Student: What are we starting from?

Tutor: The target is an M67 family metallopeptidase from an Acidobacteriota bacterium, and the binder is a nanobody. All structures and outcomes here come from computer prediction, not lab measurement.

Student: Here is the target: MGKVITIPNEINQDLIRQAEMESPKECCGLLGGNDGLVSSRYPLLNRAAIPETSYFAAPDELFRAIKLMRERGEELIAIYHSHPKTDPYPSRKDLDMAFYAQAVYLIISLKNDASARAFTIVSPKVSEVEIKII

And the starting nanobody, numbered sequentially rather than by an antibody scheme: QVQLQESGGGLVQAGGSLRLSCAASGSSLSTYVAGWYRQAPGKEREFVAAIDLRGGTSYADSVKGRFTISRDNAKNTVYLQMNSLKPEDTAVYYCAVVRLTRSALLYWGQGTQVTVSS

Structure prediction before any mutation:
């Protein structure tokens, strides 16, 4: 049985807006919620040295986001970032950086029309996770 | 469950150095983002430094160039090397770790006092 994450349309639109506003830099953040249903978006600053083709979520913002998520009784649903110019599929760097075997990685692409795909990554294995917009 | 124990605090003269250690038990830190926070009397706990799984670091502006965070996953320990200490650095220093799992785990240490005398 495949893993599914469910994203309310308003949050999906907020993800796209963030990716568009930060383009040509990659954006990043966390999605929180329960039982696969996203209820909150936690945008994070991308402090990568080359933010156009990589992301590095600021660790201080990670601590703050996780604290809020716990206070709201939410689980981590996905870790997201954007690909302003490439497909919504993990790059080699994304594969090398995927340290959380149980995490869902959501990638928003702006290459053509805005699109997103989600994955679990146990390097080098990539498995797609279904996204349902409601 | 992770338990964190800080050590290396103490009294030091301005301009001096200290190295704080944060030893973890109960789980490997290799999958955690680790950091140091500090709290002076009557103030909110403030960010000092953090290090991610790949060794990427962040520092508060007030400590950049003077403090260095590092980790040794084999020893399950996180360090804060504090150089050129100032009286303003006087605080209780807390180790913290975050794991990006479904439960969004966050653990704090008990704290270690650092006092910088003028």
């Amino acid at each position: 049985m495949g893993k599914v994450i469910t994203i309310p349309n308003e949050i999906n639109q907020d993800l796209i807006r963030q990716a568009e506003m930060e383009s040509p830099k990659e954006c990043c953040g966390l999605l929180g919620g329960n039982d696969g249903l996203v209820s909150s978006r936690y945008p994070l600053l991308n402090r990568a040295a080359i933010p156009e083709t990589s992301y590095f979520a600021a660790p201080d913002e990670l601590f703050r986001a996780i604290k809020l998520m716990r206070e709201r009784g939410e689980e981590l649903i996905a870790i997201y970032h954007s690909h302003p110019k490439t497909d919504p599929y993990p790059s080699r760097k994304d594969l090398d950086m995927a340290f959380y075997a149980q995490a869902v990685y959501l990638i928003i692409s702006l290459k053509n029309d805005a699109s997103a795909r989600a994955f679990t990554i146990v390097s080098p294995k990539v498995s797609e996770v279904e996204i349902k917009i409601i | 469950q992770v338990q964190l124990q800080e050590s290396g605090g103490g009294l030091v003269q301005a301009g001096g150095s200290l190295r704080l250690s944060c030893a973890a038990s109960g789980s490997s830190l290799s999958t955690y983002v680790a950091g140091w926070y500090r709290q002076a009397p009557g103030k909110e706990r403030e960010f000092v430094a953090a290090i991610d799984l790949r060794g990427g670091t962040s520092y508060a502006d007030s400590v950049k160039g003077r403090f260095t965070i590092s980790r040794d996953n084999a020893k399950n320990t996180v360090y804060l090397q504090m150089n050129s200490l100032k009286p303003e650095d006087t605080a209780v220093y807390y180790c913290a770790v975050v794991r990006l799992t479904r439960s969004a785990l966050l653990y704090w240490g008990q704290g270690t006092q650092v006092t910088v005398s003028s």

How does it sit?

Tutor: It covers a helical, largely hydrophobic patch. The binder's Tyr37, Ala96, Val98 and Leu106 surround target Phe63, while Leu100 in CDR3 reaches target Leu62, Ile66, Ile79 and Tyr100. CDR2 lies against target Phe56, Pro59 and Phe99. Each mutant is compared with the parent, the best design so far.

Student: What does Val33Met + Ala50Met do?

Tutor: It is predicted to destabilize the complex. In CDR1, Met33 reaches target Leu62, which valine only grazed, and Met50 in CDR2 keeps alanine's contact with target Pro59. The longer chains may crowd this area, but their effects can't be separated.

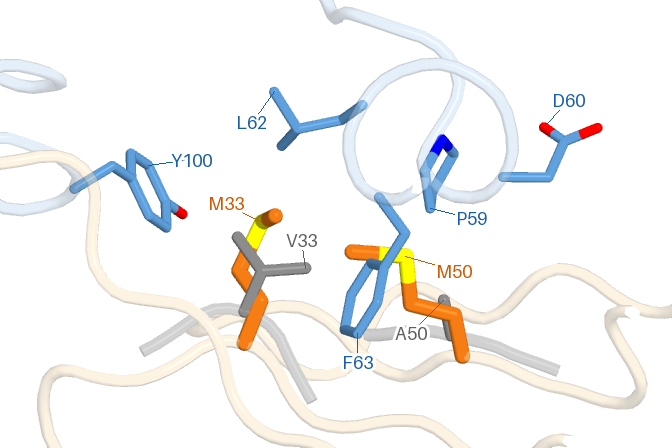
Val33Met + Ala50Met near target Pro59, Leu62 and Phe63, with old side chains gray, new ones orange and target residues blue. Throughout, dashed lines are the polar contacts of just the one model drawn; the text goes by what most predictions agree on, which may be fewer bonds.

Student: And Val33Ile + Leu100Phe?

Tutor: The calculation sees little difference, so the parent stays. Ile33 now rests against target Leu62, Phe63 and Tyr100, and Phe100 adds target Leu76 to leucine's contacts. Extra hydrophobic contact is not automatically a gain.

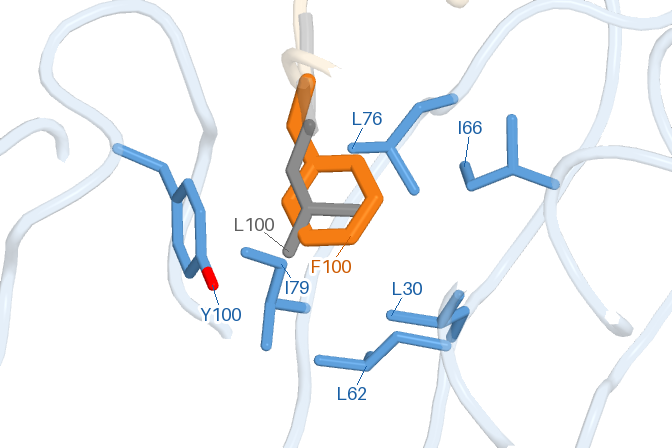
Leu100Phe among target Leu62, Ile66, Leu76, Ile79 and Tyr100.

Student: What about Leu100Ile?

Tutor: The modelled interface is essentially unchanged. Isoleucine loses target Ile66 but keeps Leu62, Ile79 and Tyr100. This pocket seems to accept several hydrophobic shapes.

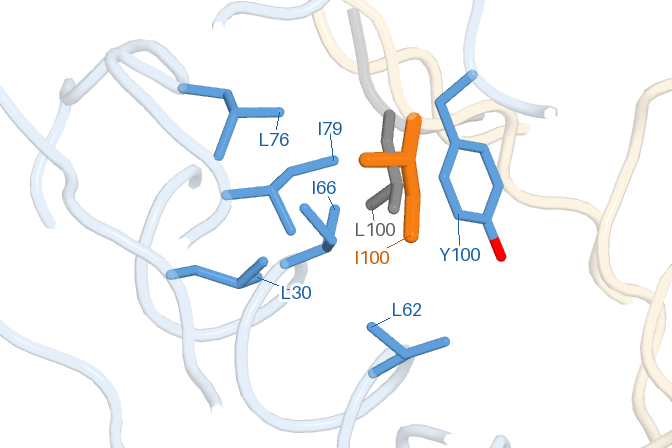
Leu100Ile with target Leu62, Ile66, Ile79 and Tyr100.

Student: How does Asp52Leu + Ala104Asn fare?

Tutor: It is disfavored by the calculation. Leu52 in CDR2 still touches target Phe56. Asn104 in CDR3 stays against target Ile66 and adds hydrogen bonds to Arg70 and the Glu74 backbone. Binder Arg54 loses target Met97, but the contacts don't clearly explain the decline.

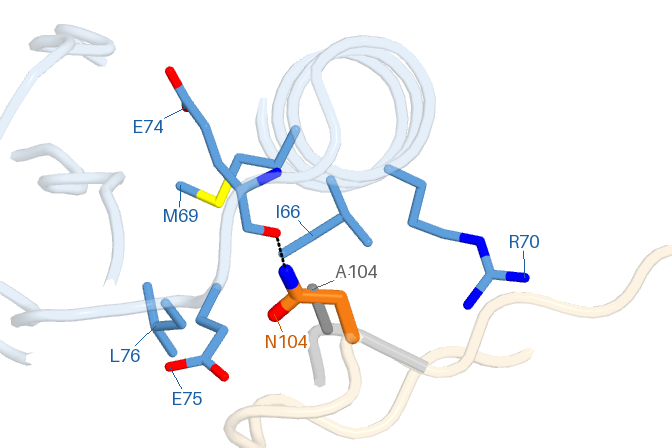
Ala104Asn beside target Ile66, Arg70 and Glu74.

Student: Gly35Arg + Ala50Val?

Tutor: This mutant is much less likely to bind, by the model, which cannot place it reliably. In the parent, Gly35 lies close to target Phe63 and Ala50 meets target Pro59. There is probably too little room for one or both replacements.

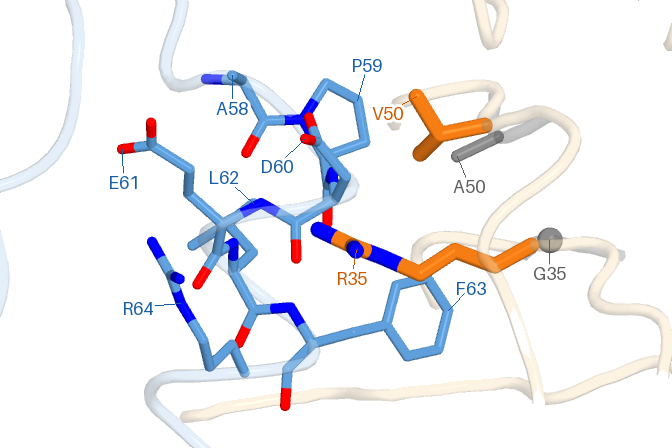
Gly35Arg + Ala50Val laid onto the parent's pose, near target Pro59, Asp60 and Phe63.

Student: What happens with Val98Phe?

Tutor: It is predicted to stabilize the complex and becomes the parent. The CDR3 ring keeps valine's contacts with target Phe63 and Ile66 and extends to Leu62, plausibly filling spare hydrophobic space. Elsewhere, binder Ser58 gains a hydrogen bond to the backbone of target Asp60, and binder Tyr37 meets target Lys67.

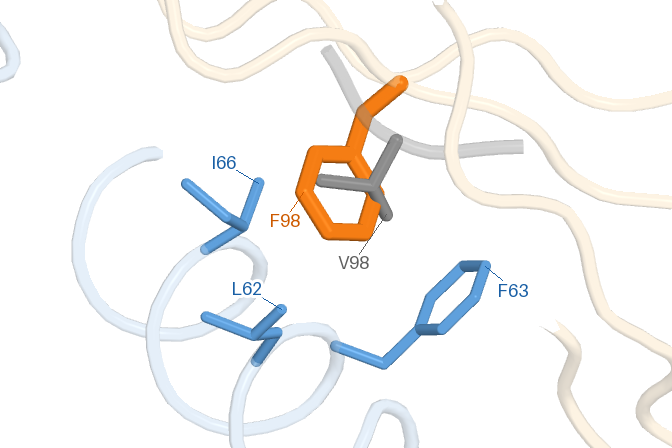
Val98Phe against target Leu62, Phe63 and Ile66.

Student: And Phe98Leu + Arg102Asn?

Tutor: The modelled interface deteriorates. Leu98 touches the same target residues as the ring, though perhaps less fully. In CDR3, Arg102 lay against target Glu75 and made a backbone-to-backbone hydrogen bond with Leu76, whereas Asn102 only skims them. Either change could be responsible.

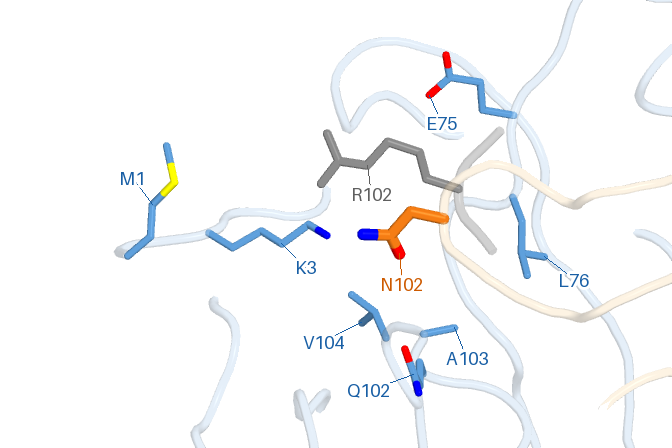
Arg102Asn near target Lys3, Glu75 and Leu76.

Student: How about Ala50Leu + Ala104Met?

Tutor: The calculation strongly disfavors it and finds no dependable pose. In the parent, Ala50 fits against target Pro59 and Phe63, while Ala104 just brushes target Ile66 and Arg70. Added bulk at either site could push the surfaces apart.

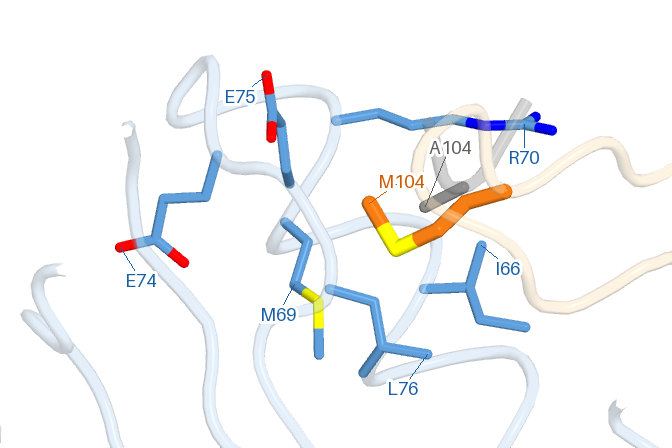
Ala104Met with target Ile66, Arg70 and Glu74.

Student: Ala50Phe + Ser58Lys?

Tutor: It is predicted to destabilize the complex severely, leaving the placement uncertain. Ser58 in CDR2 hydrogen-bonds to target Asp60. Lysine might seem a good partner for that acid, but it is far longer than serine. Every mutant enlarging Ala50 has also lost ground, which suggests a tight space, although each carried another substitution.

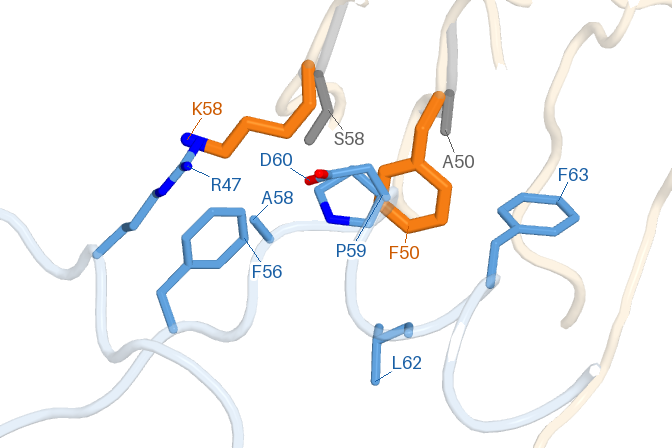
Ala50Phe + Ser58Lys laid onto the parent's pose, by target Pro59, Asp60 and Phe63.

Student: What does Arg102Val do alone?

Tutor: The prediction hardly moves, and the parent stays. Valine gives up the close contact with target Glu75 and the backbone bond to Leu76, so these appear dispensable. That points toward Phe98Leu as the earlier problem, though valine is not asparagine.

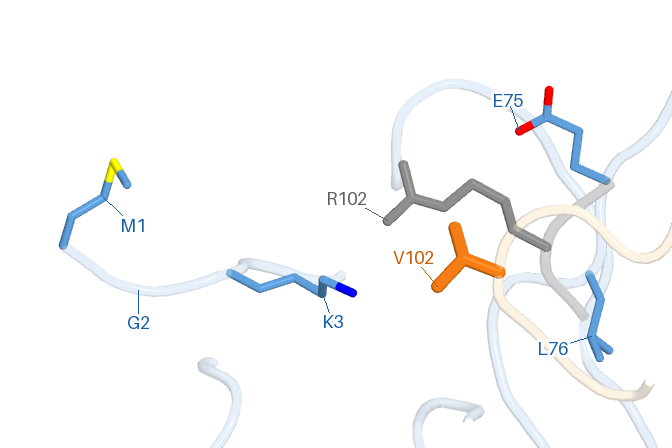
Arg102Val near target Lys3, Glu75 and Leu76.

Student: And Asp52Gly?

Tutor: The modelled interface deteriorates sharply. The nanobody takes a different pose, and position 52, formerly against target Phe56, only grazes target Phe99. Glycine's flexibility and lack of a side chain may leave CDR2 poorly supported.

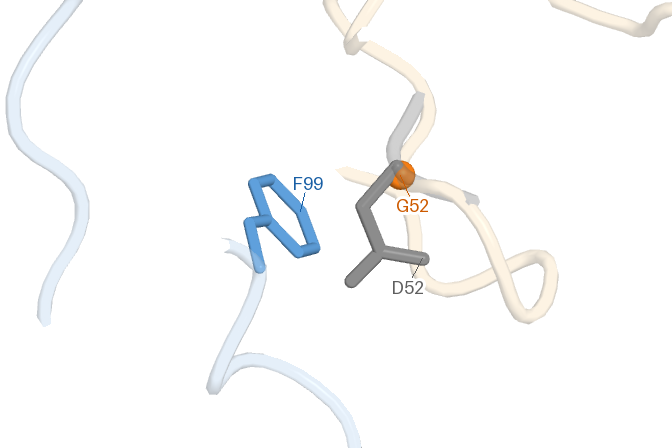
Asp52Gly near target Phe99, with the parent laid onto the new pose.

Student: What about Ala96Val + Phe98Gly?

Tutor: It is less likely to bind, by the model. Val96 in CDR3 keeps alanine's contact with target Phe63, but Gly98 loses Leu62 and scarcely reaches Phe63 or Ile66. Removing the ring probably leaves a gap, though valine may contribute too.

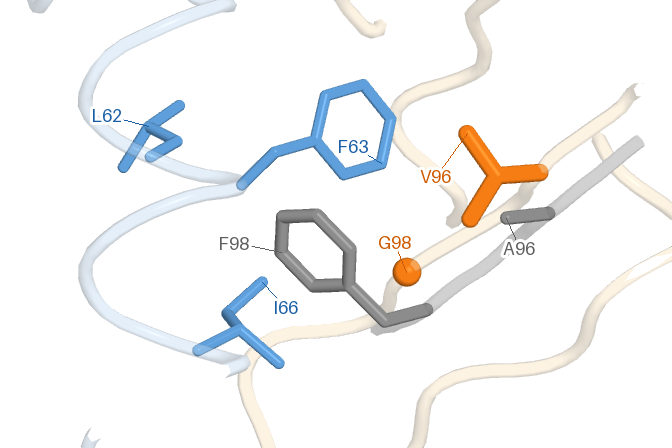
Ala96Val + Phe98Gly facing target Leu62, Phe63 and Ile66.

Student: Gly56Arg + Thr101Ser?

Tutor: This pair is favored by the calculation and becomes the parent. Gly56 in CDR2 was only near target Phe56, but arginine lies against it, while binder Asp52 loses that contact. Arginine's flat, charged tip suits an aromatic ring. Ser101 in CDR3 also gains contact with target Gln102, so neither substitution gets sole credit.

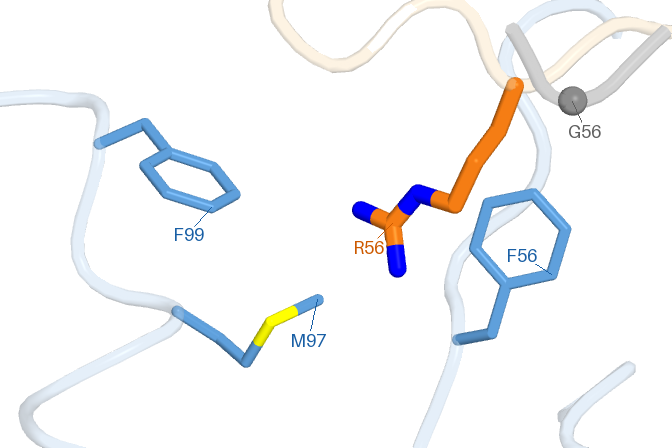
Gly56Arg with target Phe56, Met97 and Phe99.

Student: How does Phe98Trp + Arg102Asn fare?

Tutor: It is much less likely to bind, by the model. Trp98 keeps the ring's contacts and adds target Pro59, but binder Val33 and Ala50 both lose target Phe63. Asn102 again lacks the backbone bond to target Leu76. Since valine was tolerated at 102, I suspect tryptophan is too large, though it isn't tested alone.

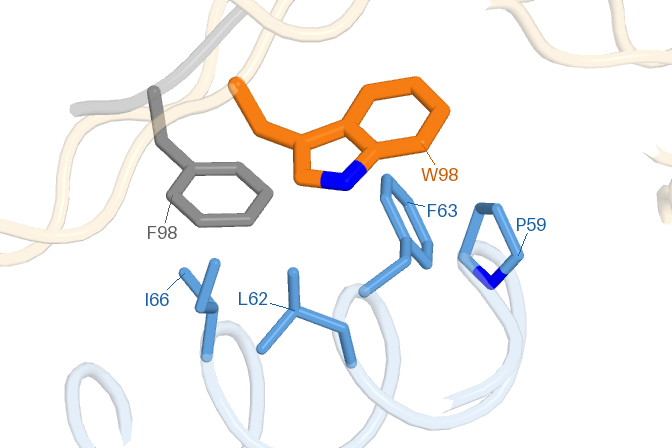
Phe98Trp among target Pro59, Leu62, Phe63 and Ile66.

Student: And Thr31Asp + Ala104Gly?

Tutor: The modelled interface improves, making this the parent. In CDR1, position 31 has no consistent target contact in either the previous parent or the mutant. Gly104 forms a backbone hydrogen bond to target Arg70, which alanine only brushed. Losing the methyl group may let the loop settle closer, though Asp31 could help indirectly.

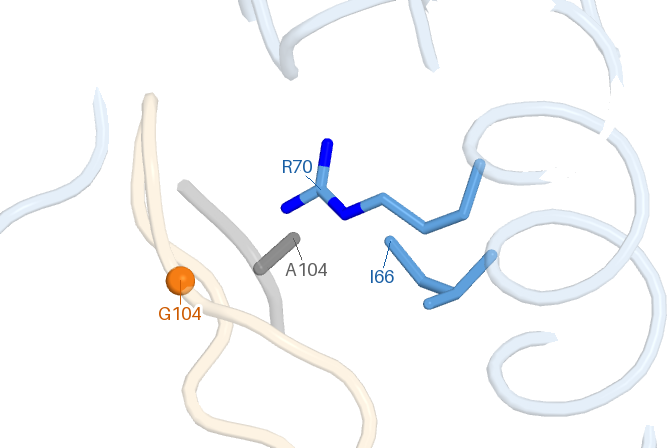
Ala104Gly beside target Ile66 and Arg70.

Student: What does Gly104Gln do?

Tutor: It is predicted to destabilize the complex. Glutamine touches target Ile66 and hydrogen-bonds to the Glu74 backbone, but loses the bond to Arg70. Asn104 had such a bond in a disfavored pair, so small size may matter more than the bond itself.

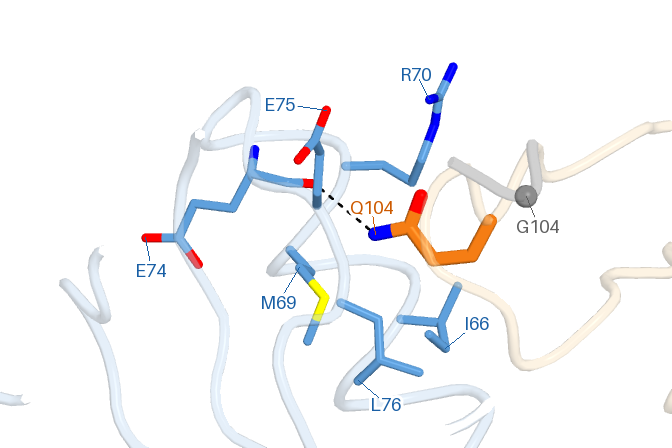
Gly104Gln near target Ile66, Arg70 and Glu74.

Student: And Gly35Lys?

Tutor: The calculation strongly disfavors it and gives no reliable placement. Gly35 sits by target Phe63, where a long, charged chain would probably clash or be buried without a partner. That fits the earlier mutant containing Gly35Arg.

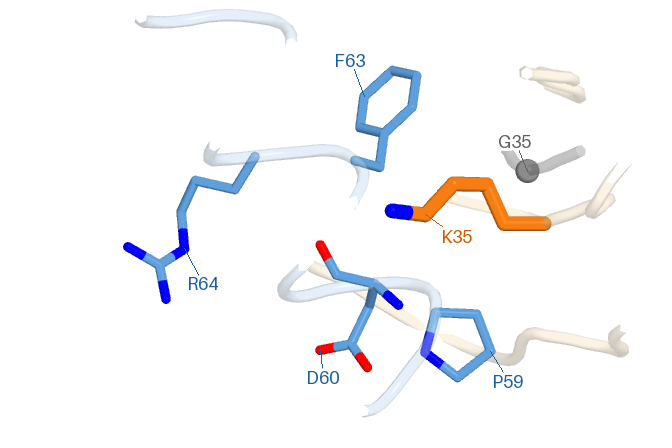
Gly35Lys near target Pro59, Asp60, Phe63 and Arg64.

Student: Which design comes out best overall?

Tutor: The one carrying Thr31Asp + Gly56Arg + Val98Phe + Thr101Ser + Ala104Gly. It is predicted to be far better than the start, with a confidently modelled interface.

Its sequence is: QVQLQESGGGLVQAGGSLRLSCAASGSSLSDYVAGWYRQAPGKEREFVAAIDLRGRTSYADSVKGRFTISRDNAKNTVYLQMNSLKPEDTAVYYCAVFRLSRSGLLYWGQGTQVTVSS

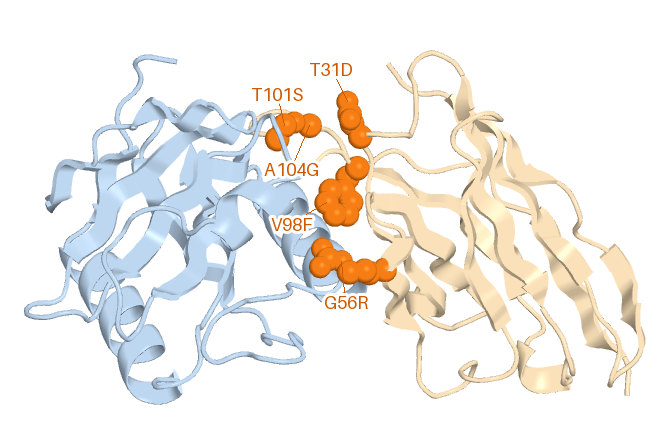
The final complex, with the target pale blue, the binder pale orange and side chains that differ from the start as orange spheres.

Student: So what does this target want from a binder?

Tutor: The predictions favor hydrophobic cover for target Leu62, Phe63 and Ile66. Phenylalanine suits binder position 98, while mutants with smaller or larger residues there fare worse. Position 100, reaching target Ile79 and Tyr100, accepts leucine, isoleucine or, in a pair, phenylalanine.

Around that core, they favor small binder residues: Gly35 by target Phe63, Ala50 against Pro59, Ser58 bonding to Asp60 and Gly104 beside Arg70. They also favor binder Arg56 against target Phe56, together with Ser101, while position 102 looks more forgiving.

Avoid long, charged chains at binder position 35, glycine at 52, and probably added bulk at 50 or 104. In these models, a good fit counts for more than extra contacts.